# Editing a minibinder against isopentenyl-diphosphate isomerase

The surface our binder covered was a stretch of β-strands, bordered by a loop, where aromatic and aliphatic side chains mingled with polar ones. It belonged to a metazoan isopentenyl-diphosphate Delta-isomerase, an enzyme of isoprenoid biosynthesis. All the structures here were modeled, and every effect on binding is an estimate that no experiment has checked.

The target sequence: MSASALDPIQESLLKEECILVDLKDNPVGHRSKRECHEWERIEGEGLLHRAFSVFLFDSSNKLLLQQRSDAKITFPGYFTNTCCSHPLFVSGETEGELGARRAARRKLNHELGIPLEQISLEDLHFITRIHYKARSHGEWGEHEIDYIFFIQKDVVLNMNPNEVQLCR

The starting binder, 74 residues long: GNLMYKEIKEVIEILEEILEKNDYDEDVENYLKKLLFIFKLLAAQGDDDDDDDIEEKKKFIKIFIKSLKELLNQ

Folding the sequences together gives this model.
């Protein structure tokens, strides 16, 4: 993907507000997705936002991977965990682990088309939080306190091609 | 210490073996290297402190171990 040509849907998502945290995962504010992923701001202001990663296994213990679409702002085209994204600074998603859990369920539906009735909040098992920092390409990067969730369940997929180009 | 250290270490060892075979295309290999990095970070973390869910967390790490062993044997 050219760094100079953003997909219109992905560009509009840059206005979403992320939850800013300190290194102990205490909320300290909010900033746009764009600002949270600009490397200059990550390095210059130390912006750190809350995020999550989901590992979904089927009943045969096979891990579902996604390949991020070429339209994604960070890490376009890369294979990644089942679903990696972030809670928004909105009612219901700001409440620590519960907020991250709600965001995970929402994004599993948004990116992979998994029907909401197939995933309860209690199906997502919290493992730990990690501090992750990585430059993607150009002036984009990630800087997160990342909540790790595992789930084992057989689900129906209907991938969103703006977000996902392939699932394993 | 780390109450899941044994399980996390096993994940690391299997991932290293999978990567040594070098049988995957570059995209899958890059993901496996990222996983290895993440699990090395997890192995270095202090746990503790009263994680009432530790046995359930170990269960999920063991599911991951099974998944990786299947990949290794393909």
């Amino acid at each position: 993907m050219s760094a100079s040509a953003l997909d219109p849907i992905q560009e509009s998502l840059l206005k979403e507000e992320c939850i800013l945290v300190d290194l102990k995962d205490n909320p300290v504010g909010h900033r746009s997705k764009r600002e949270c992923h600009e490397w200059e701001r990550i390095e210059g202001e130390g912006l750190l936002h809350r995020a999550f990663s989901v590992f979904l296994f089927d009943s045969s213990n096979k891990l579902l991977l996604q390949q991020r679409s070429d339209a994604k702002i960070t890490f376009p085209g890369y294979f990644t965990n089942t679903c990696c994204s972030h809670p928004l600074f909105v009612s219901g998603e700001t409440e620590g682990e519960l907020g991250a859990r709600r965001a995970a369920r929402r994004k599993l539906n948004h990116e992979l088309g998994i029907p909401l009735e197939q995933i309860s909040l209690e199906d997502l098992h919290f493992i730990t939080r990690i501090h992750y920092k990585a430059r993607s390409h150009g002036e984009w990067g990630e800087h997160e306190i990342d909540y790790i969730f595992f789930i084992q369940k057989d689900v129906v997929l209907n991938m969103n091609p703006n977000e996902v180009q392939l699932c394993r | 210490g780390n109450l899941m250290y044994k399980e996390i270490k096993e994940v690391i060892e299997i991932l290293e073996e999978i990567l040594e075979k070098n049988d995957y295309d570059e995209d899958v290999e890059n993901y496996l290297k990222k996983l290895l990095f993440i699990f090395k970070l997890l192995a270095a973390q202090g746990d503790d402190d009263d994680d009432d869910d530790i046995e359930e967390k170990k269960k999920f790490i063991k599911i991951f171990i099974k998944s990786l062993k299947e990949l290794l044997n393909q």

The binder laid its second and third helices across this surface. A script chose the edits, and each trial was built on and compared with the best design so far, the current lead.

## Trial 1: F64N

With F64N, the binder was predicted to hold the target more loosely. In the third helix, F64 had rested against the target's F57 and F150. With asparagine there, the complex could not be modeled reliably, so we had no new contacts to read. A small polar amide was probably a poor partner for those greasy rings. The starting design remained the current lead.

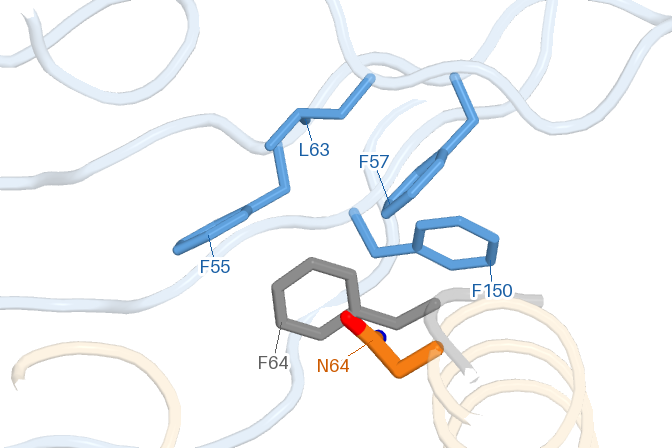
F64N near target F55, F57, L63 and F150, with the old side chain in gray, the new one in orange and target residues in blue. Each close-up shows one of several predicted models, with close polar atoms joined by dashes; the description keeps to bonds found in a majority of the models.

## Trial 2: Y31R+F60Y

The Y31R+F60Y variant's predicted engagement with the target fell sharply. Y31, in the second helix, had nestled among target L65, F79, T80 and N81, hydrogen bonding to N81. F60, in the third, had lain against target H125, F150 and I151. The variant gave no trustworthy pose. A charge at the first site or a hydroxyl at the second could have been costly to bury, but we could not divide the blame. Neither edit was kept.

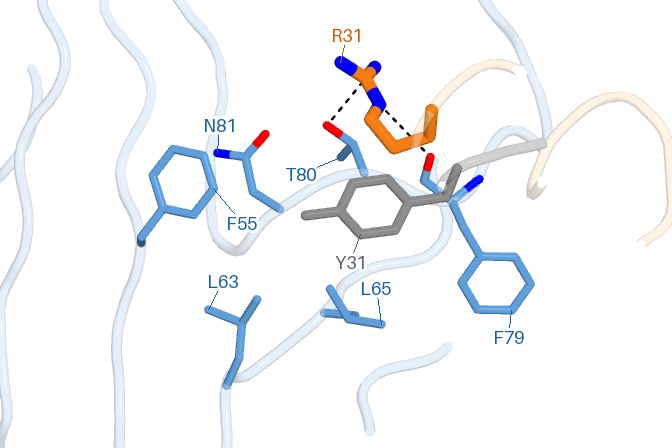
Y31R with target F55, L63, L65, F79, T80 and N81.

## Trial 3: Y31W+E70P

Predicted binding after Y31W+E70P was on par with that of the current lead. Tryptophan kept the hydrogen bond to target N81 and the packing against L65, F79 and T80, and also reached L63. It seemed that another aromatic hydrogen-bond donor could do tyrosine's job.

In the third helix, E70 had only grazed target S60 and K62, and proline found no lasting partner. Binder S67 lost its hydrogen bond to the backbone of target N61, while binder Q45 gained one to the backbone of R129 and binder E56 settled against H125. The current lead stood.

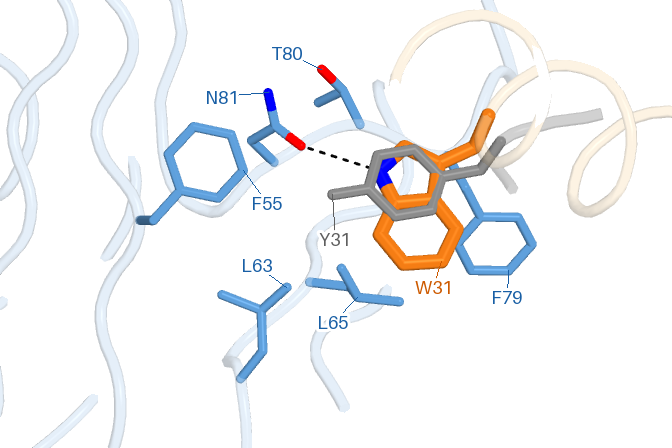
Y31W with target F55, L63, L65, F79, T80 and N81.

## Trial 4: Q45N+K57L

For Q45N+K57L, computed affinity was far lower than the current lead's. The binder's loop residue Q45 had hydrogen bonded to target T128. K57, in the third helix, had lain along target F126 and I127 and bonded to the I127 backbone. The edited binder could not be placed with confidence. Asparagine may have been too short, and leucine's side chain cannot hydrogen bond, so either could have mattered. Both were dropped.

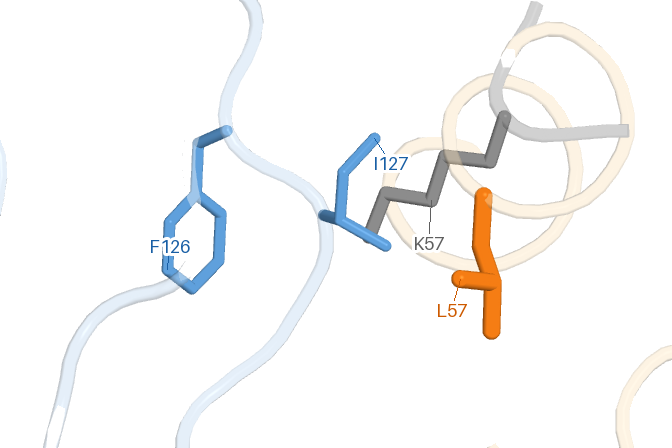
K57L beside target F126 and I127.

## Trial 5: D27W

When D27W was introduced, the complex was predicted to be weaker. D27, in the second helix, had leaned on target F79. Tryptophan kept that contact and spread onto G77 and Y78, so the contacts did not explain the decline. Touching more of the target was no guarantee of a better design, and we kept aspartate.

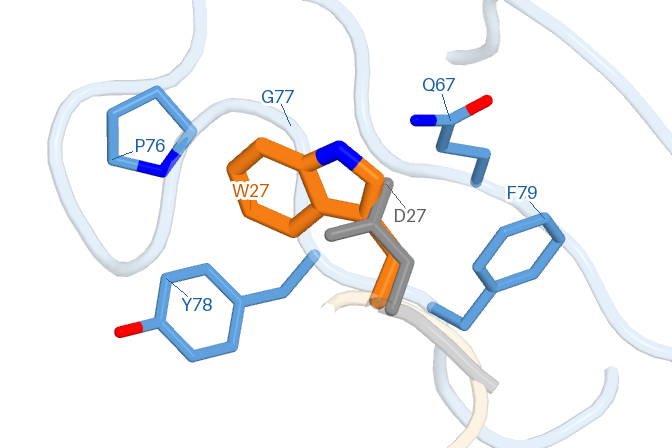
D27W near target Q67, P76, G77, Y78 and F79.

## Trial 6: Y31R+K66Y

We tried Y31R+K66Y, and modeled binding dropped steeply. The pair removed the tyrosine that bonded to target N81, along with a third-helix lysine that rested on target N61. No dependable pose emerged. Two large losses now shared Y31R, suggesting that arginine was ill suited beside target L65 and F79, though it was never tested alone. The current lead was unchanged.

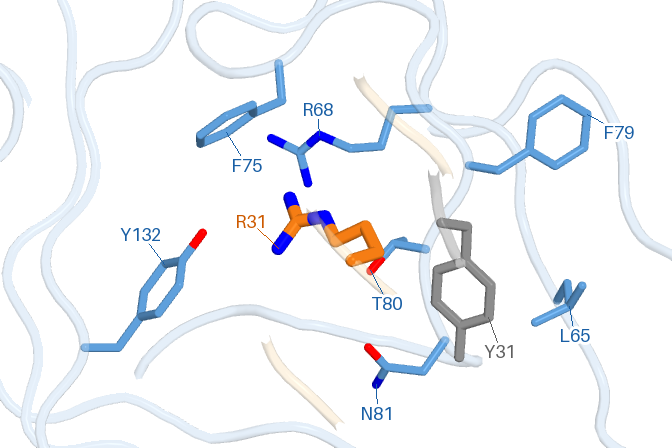
Y31R with target L65, R68, F75, F79, T80, N81 and Y132.

## Trial 7: Y31M

With Y31M, the binder was expected to grip the target less tightly. Its placement became uncertain, leaving nothing to compare with tyrosine's contacts at target L65, F79, T80 and N81. Methionine is hydrophobic, but has neither a ring nor a hydrogen-bond donor in its side chain. Since tyrosine and tryptophan have both, I inferred that greasiness alone was insufficient here. Y31 stayed.

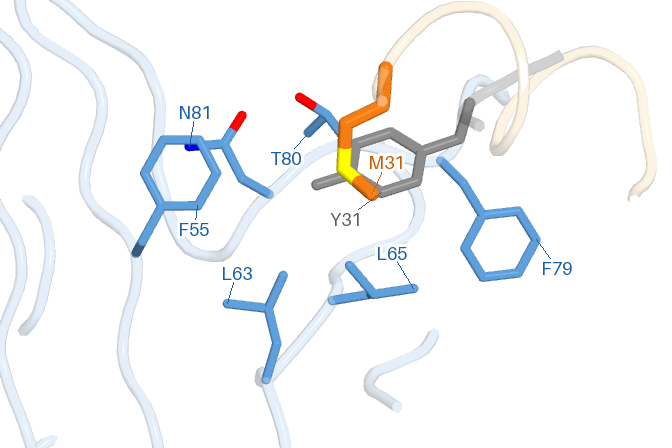
Y31M with target F55, L63, L65, F79, T80 and N81.

## Trial 8: V28L

The V28L variant's predicted engagement with the target strengthened. In the second helix, valine had just brushed target F79, and leucine instead brushed L65. Farther away, binder F64 picked up target L63. Such light contact hardly explained the gain; leucine's greater preference for helices may have helped, or it may have subtly reseated the binder. This variant became the current lead.

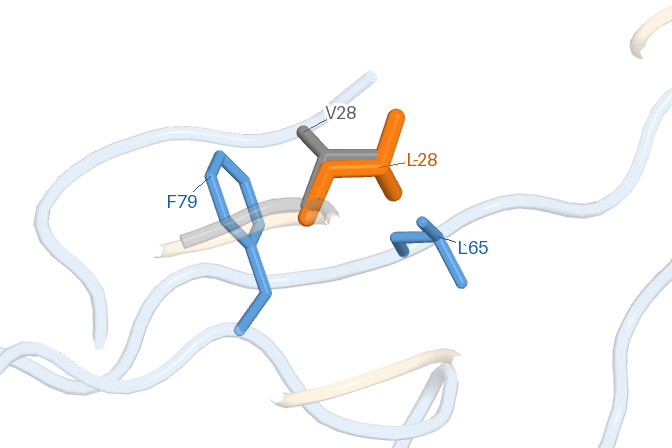
V28L near target L65 and F79.

## Trial 9: K34H+F60M

Predicted binding after K34H+F60M was better than that of the current lead. In the second helix, histidine lay against target Y132, as lysine had. Methionine likewise kept phenylalanine's partners, target H125, F150 and I151. Binder I38 gained contact with Y132, while binder I61 let go of F150 and binder F64 of F55 and L63.

A ring may have suited Y132, or a flexible hydrophobic chain may have fitted position 60 more comfortably, but neither edit was isolated. Both were carried forward with V28L.

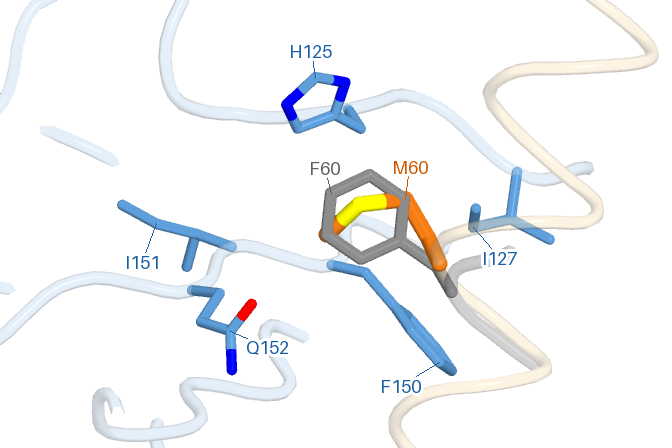
F60M with target H125, I127, F150, I151 and Q152.

## Trial 10: F37V

For F37V, computed affinity was similar to the current lead's. This second-helix phenylalanine had only skimmed target Y132, and the shorter valine made no persistent contact. The ring apparently contributed little at this edge of the interface. With nothing gained, F37 was retained.

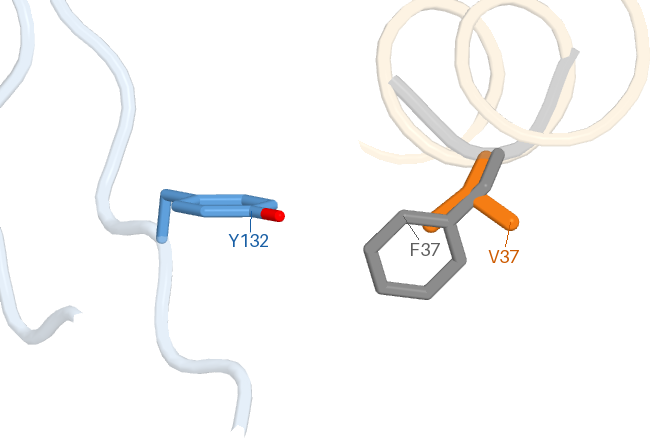
F37V beside target Y132.

## Trial 11: F64L

When F64L was introduced, the modeled complex was tighter. Leucine sat against target F57 and F150, just as phenylalanine had, and binder Y31 now reached target L63. Recall that asparagine, close to leucine in size, had fared worse here in the starting design. Together, the results suggested a site that needed a hydrophobic side chain but no ring, with the smaller leucine perhaps letting the helices settle better. F64L joined the current lead.

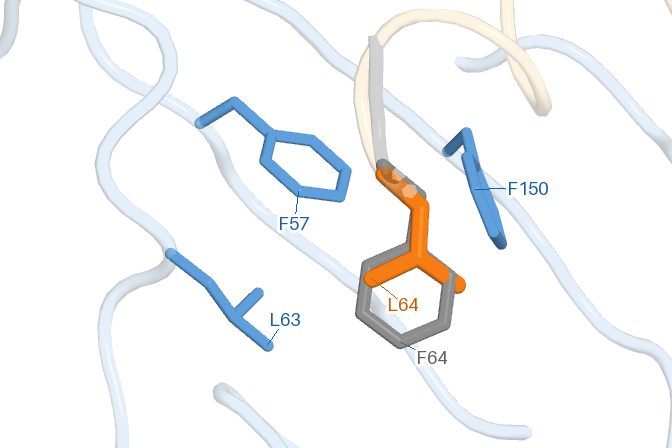
F64L with target F57, L63 and F150.

## Trial 12: D27P+L42V

We tried D27P+L42V, and predicted binding held steady. Proline kept aspartate's contact with target F79, and valine, in the second helix, kept leucine's with T128 and I130. Binder F39 gained target F55, binder L41 gained I130, and binder Q45 switched its backbone hydrogen bond from target R129 to H131. Neighbors may have made up for the shorter side chain at 42. Neither edit was adopted.

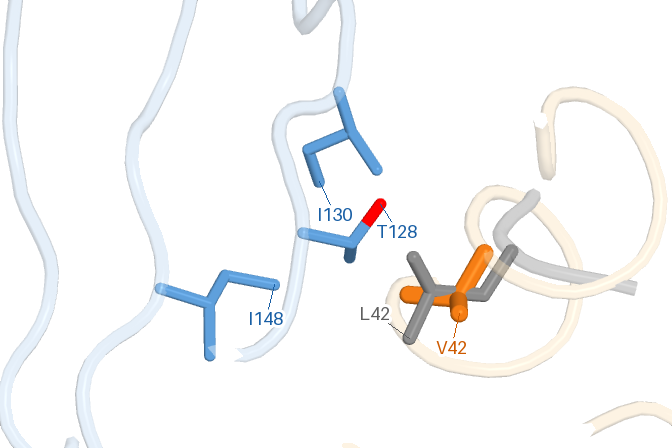
L42V with target T128, I130 and I148.

## Trial 13: F39W

With F39W, the binder was predicted to hold the target about as well as the current lead. The larger ring turned a glancing contact between the second helix and target F150 into real packing. Meanwhile, binder L41 replaced binder I38 against target I130. The extra bulk seemed to rearrange contacts without net benefit, and we kept F39.

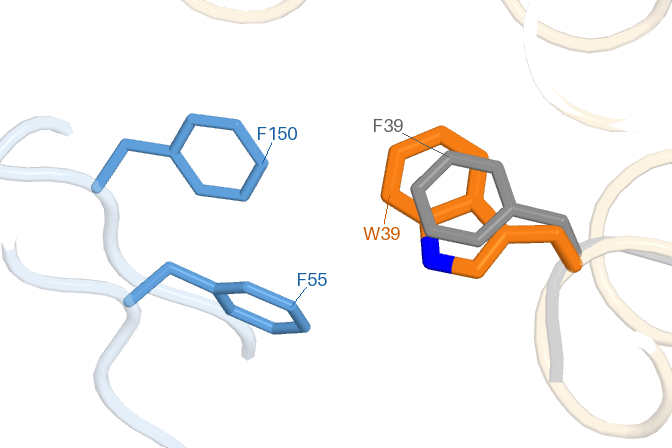
F39W near target F55 and F150.

## Trial 14: D27P+I61L

The D27P+I61L variant's predicted engagement with the target stayed about level. Proline again took over aspartate's contact with target F79. In the third helix, I61 had been at the fringe of target I127 and F150, whereas leucine packed against F150. As with F39W, added contact there brought no evident reward, though the paired edit could have masked one. The current lead stood.

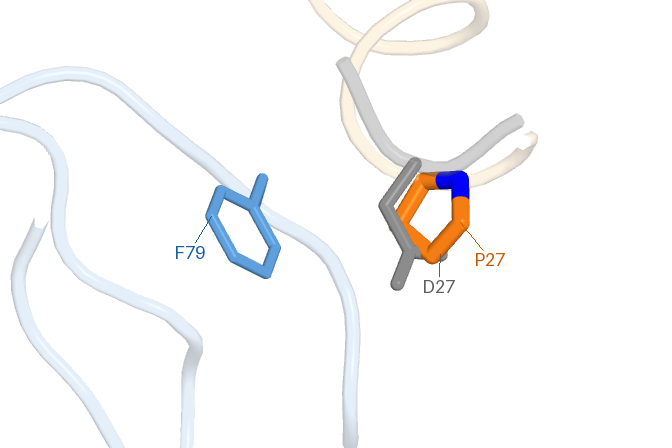
D27P beside target F79.

## Trial 15: I38F

Predicted binding after I38F was comparable to that of the current lead. This second-helix isoleucine had bridged target I130 and Y132. Phenylalanine kept I130 but exchanged Y132 for I148, and binder L41 also met I130. It looked like an even trade of hydrophobic contacts, and I38 remained.

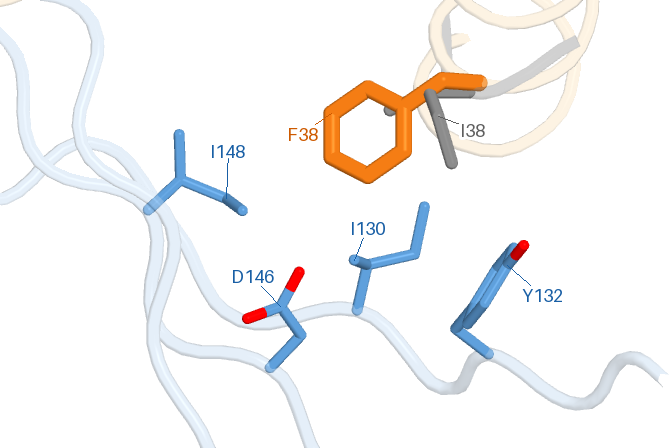
I38F with target I130, Y132, D146 and I148.

## The resulting design

The best design overall was the one from trial 11, carrying V28L+K34H+F60M+F64L. Its predicted binding was far better than the starting design's, and its interface was modeled with confidence.

Its sequence: GNLMYKEIKEVIEILEEILEKNDYDEDLENYLKHLLFIFKLLAAQGDDDDDDDIEEKKKMIKILIKSLKELLNQ

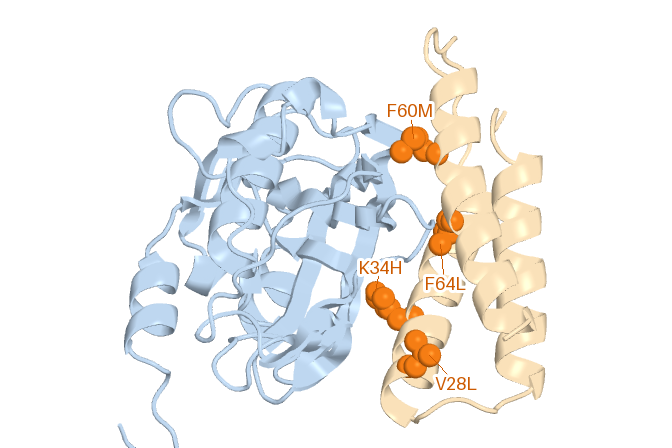
The whole final complex, with the target in pale blue, the binder in pale orange and side chains that differ from the start as orange spheres.

## What this target wanted from a binder

The predictions favored hydrophobic side chains of moderate size over the strands. In the third helix, that meant leucine at 64 against target F57 and F150 and, less certainly, methionine at 60 against H125, I127, F150 and I151. In the second helix, they favored an aromatic hydrogen-bond donor at 31 facing target N81, with leucine nearby at 28. Binder H34, L35, I38 and L42 extended the packing across target F55, I130 and Y132, though H34, like M60, was only tested in a pair.

Around this core, the models supported keeping binder Q45 and K57 by the target strand running from F126 to I130. Binder S67 bonded to the backbone of target N61, and binder D25 and E70 formed salt bridges with target R168 and K62, respectively, though none of these was tested alone.

The predictions argued against asparagine at 64, methionine and probably arginine at 31, tryptophan at 27, and the Q45N+K57L pair. Positions 37, 38 and 39 tolerated other hydrophobic residues, but extra bulk at 38 or 39 brought no predicted advantage.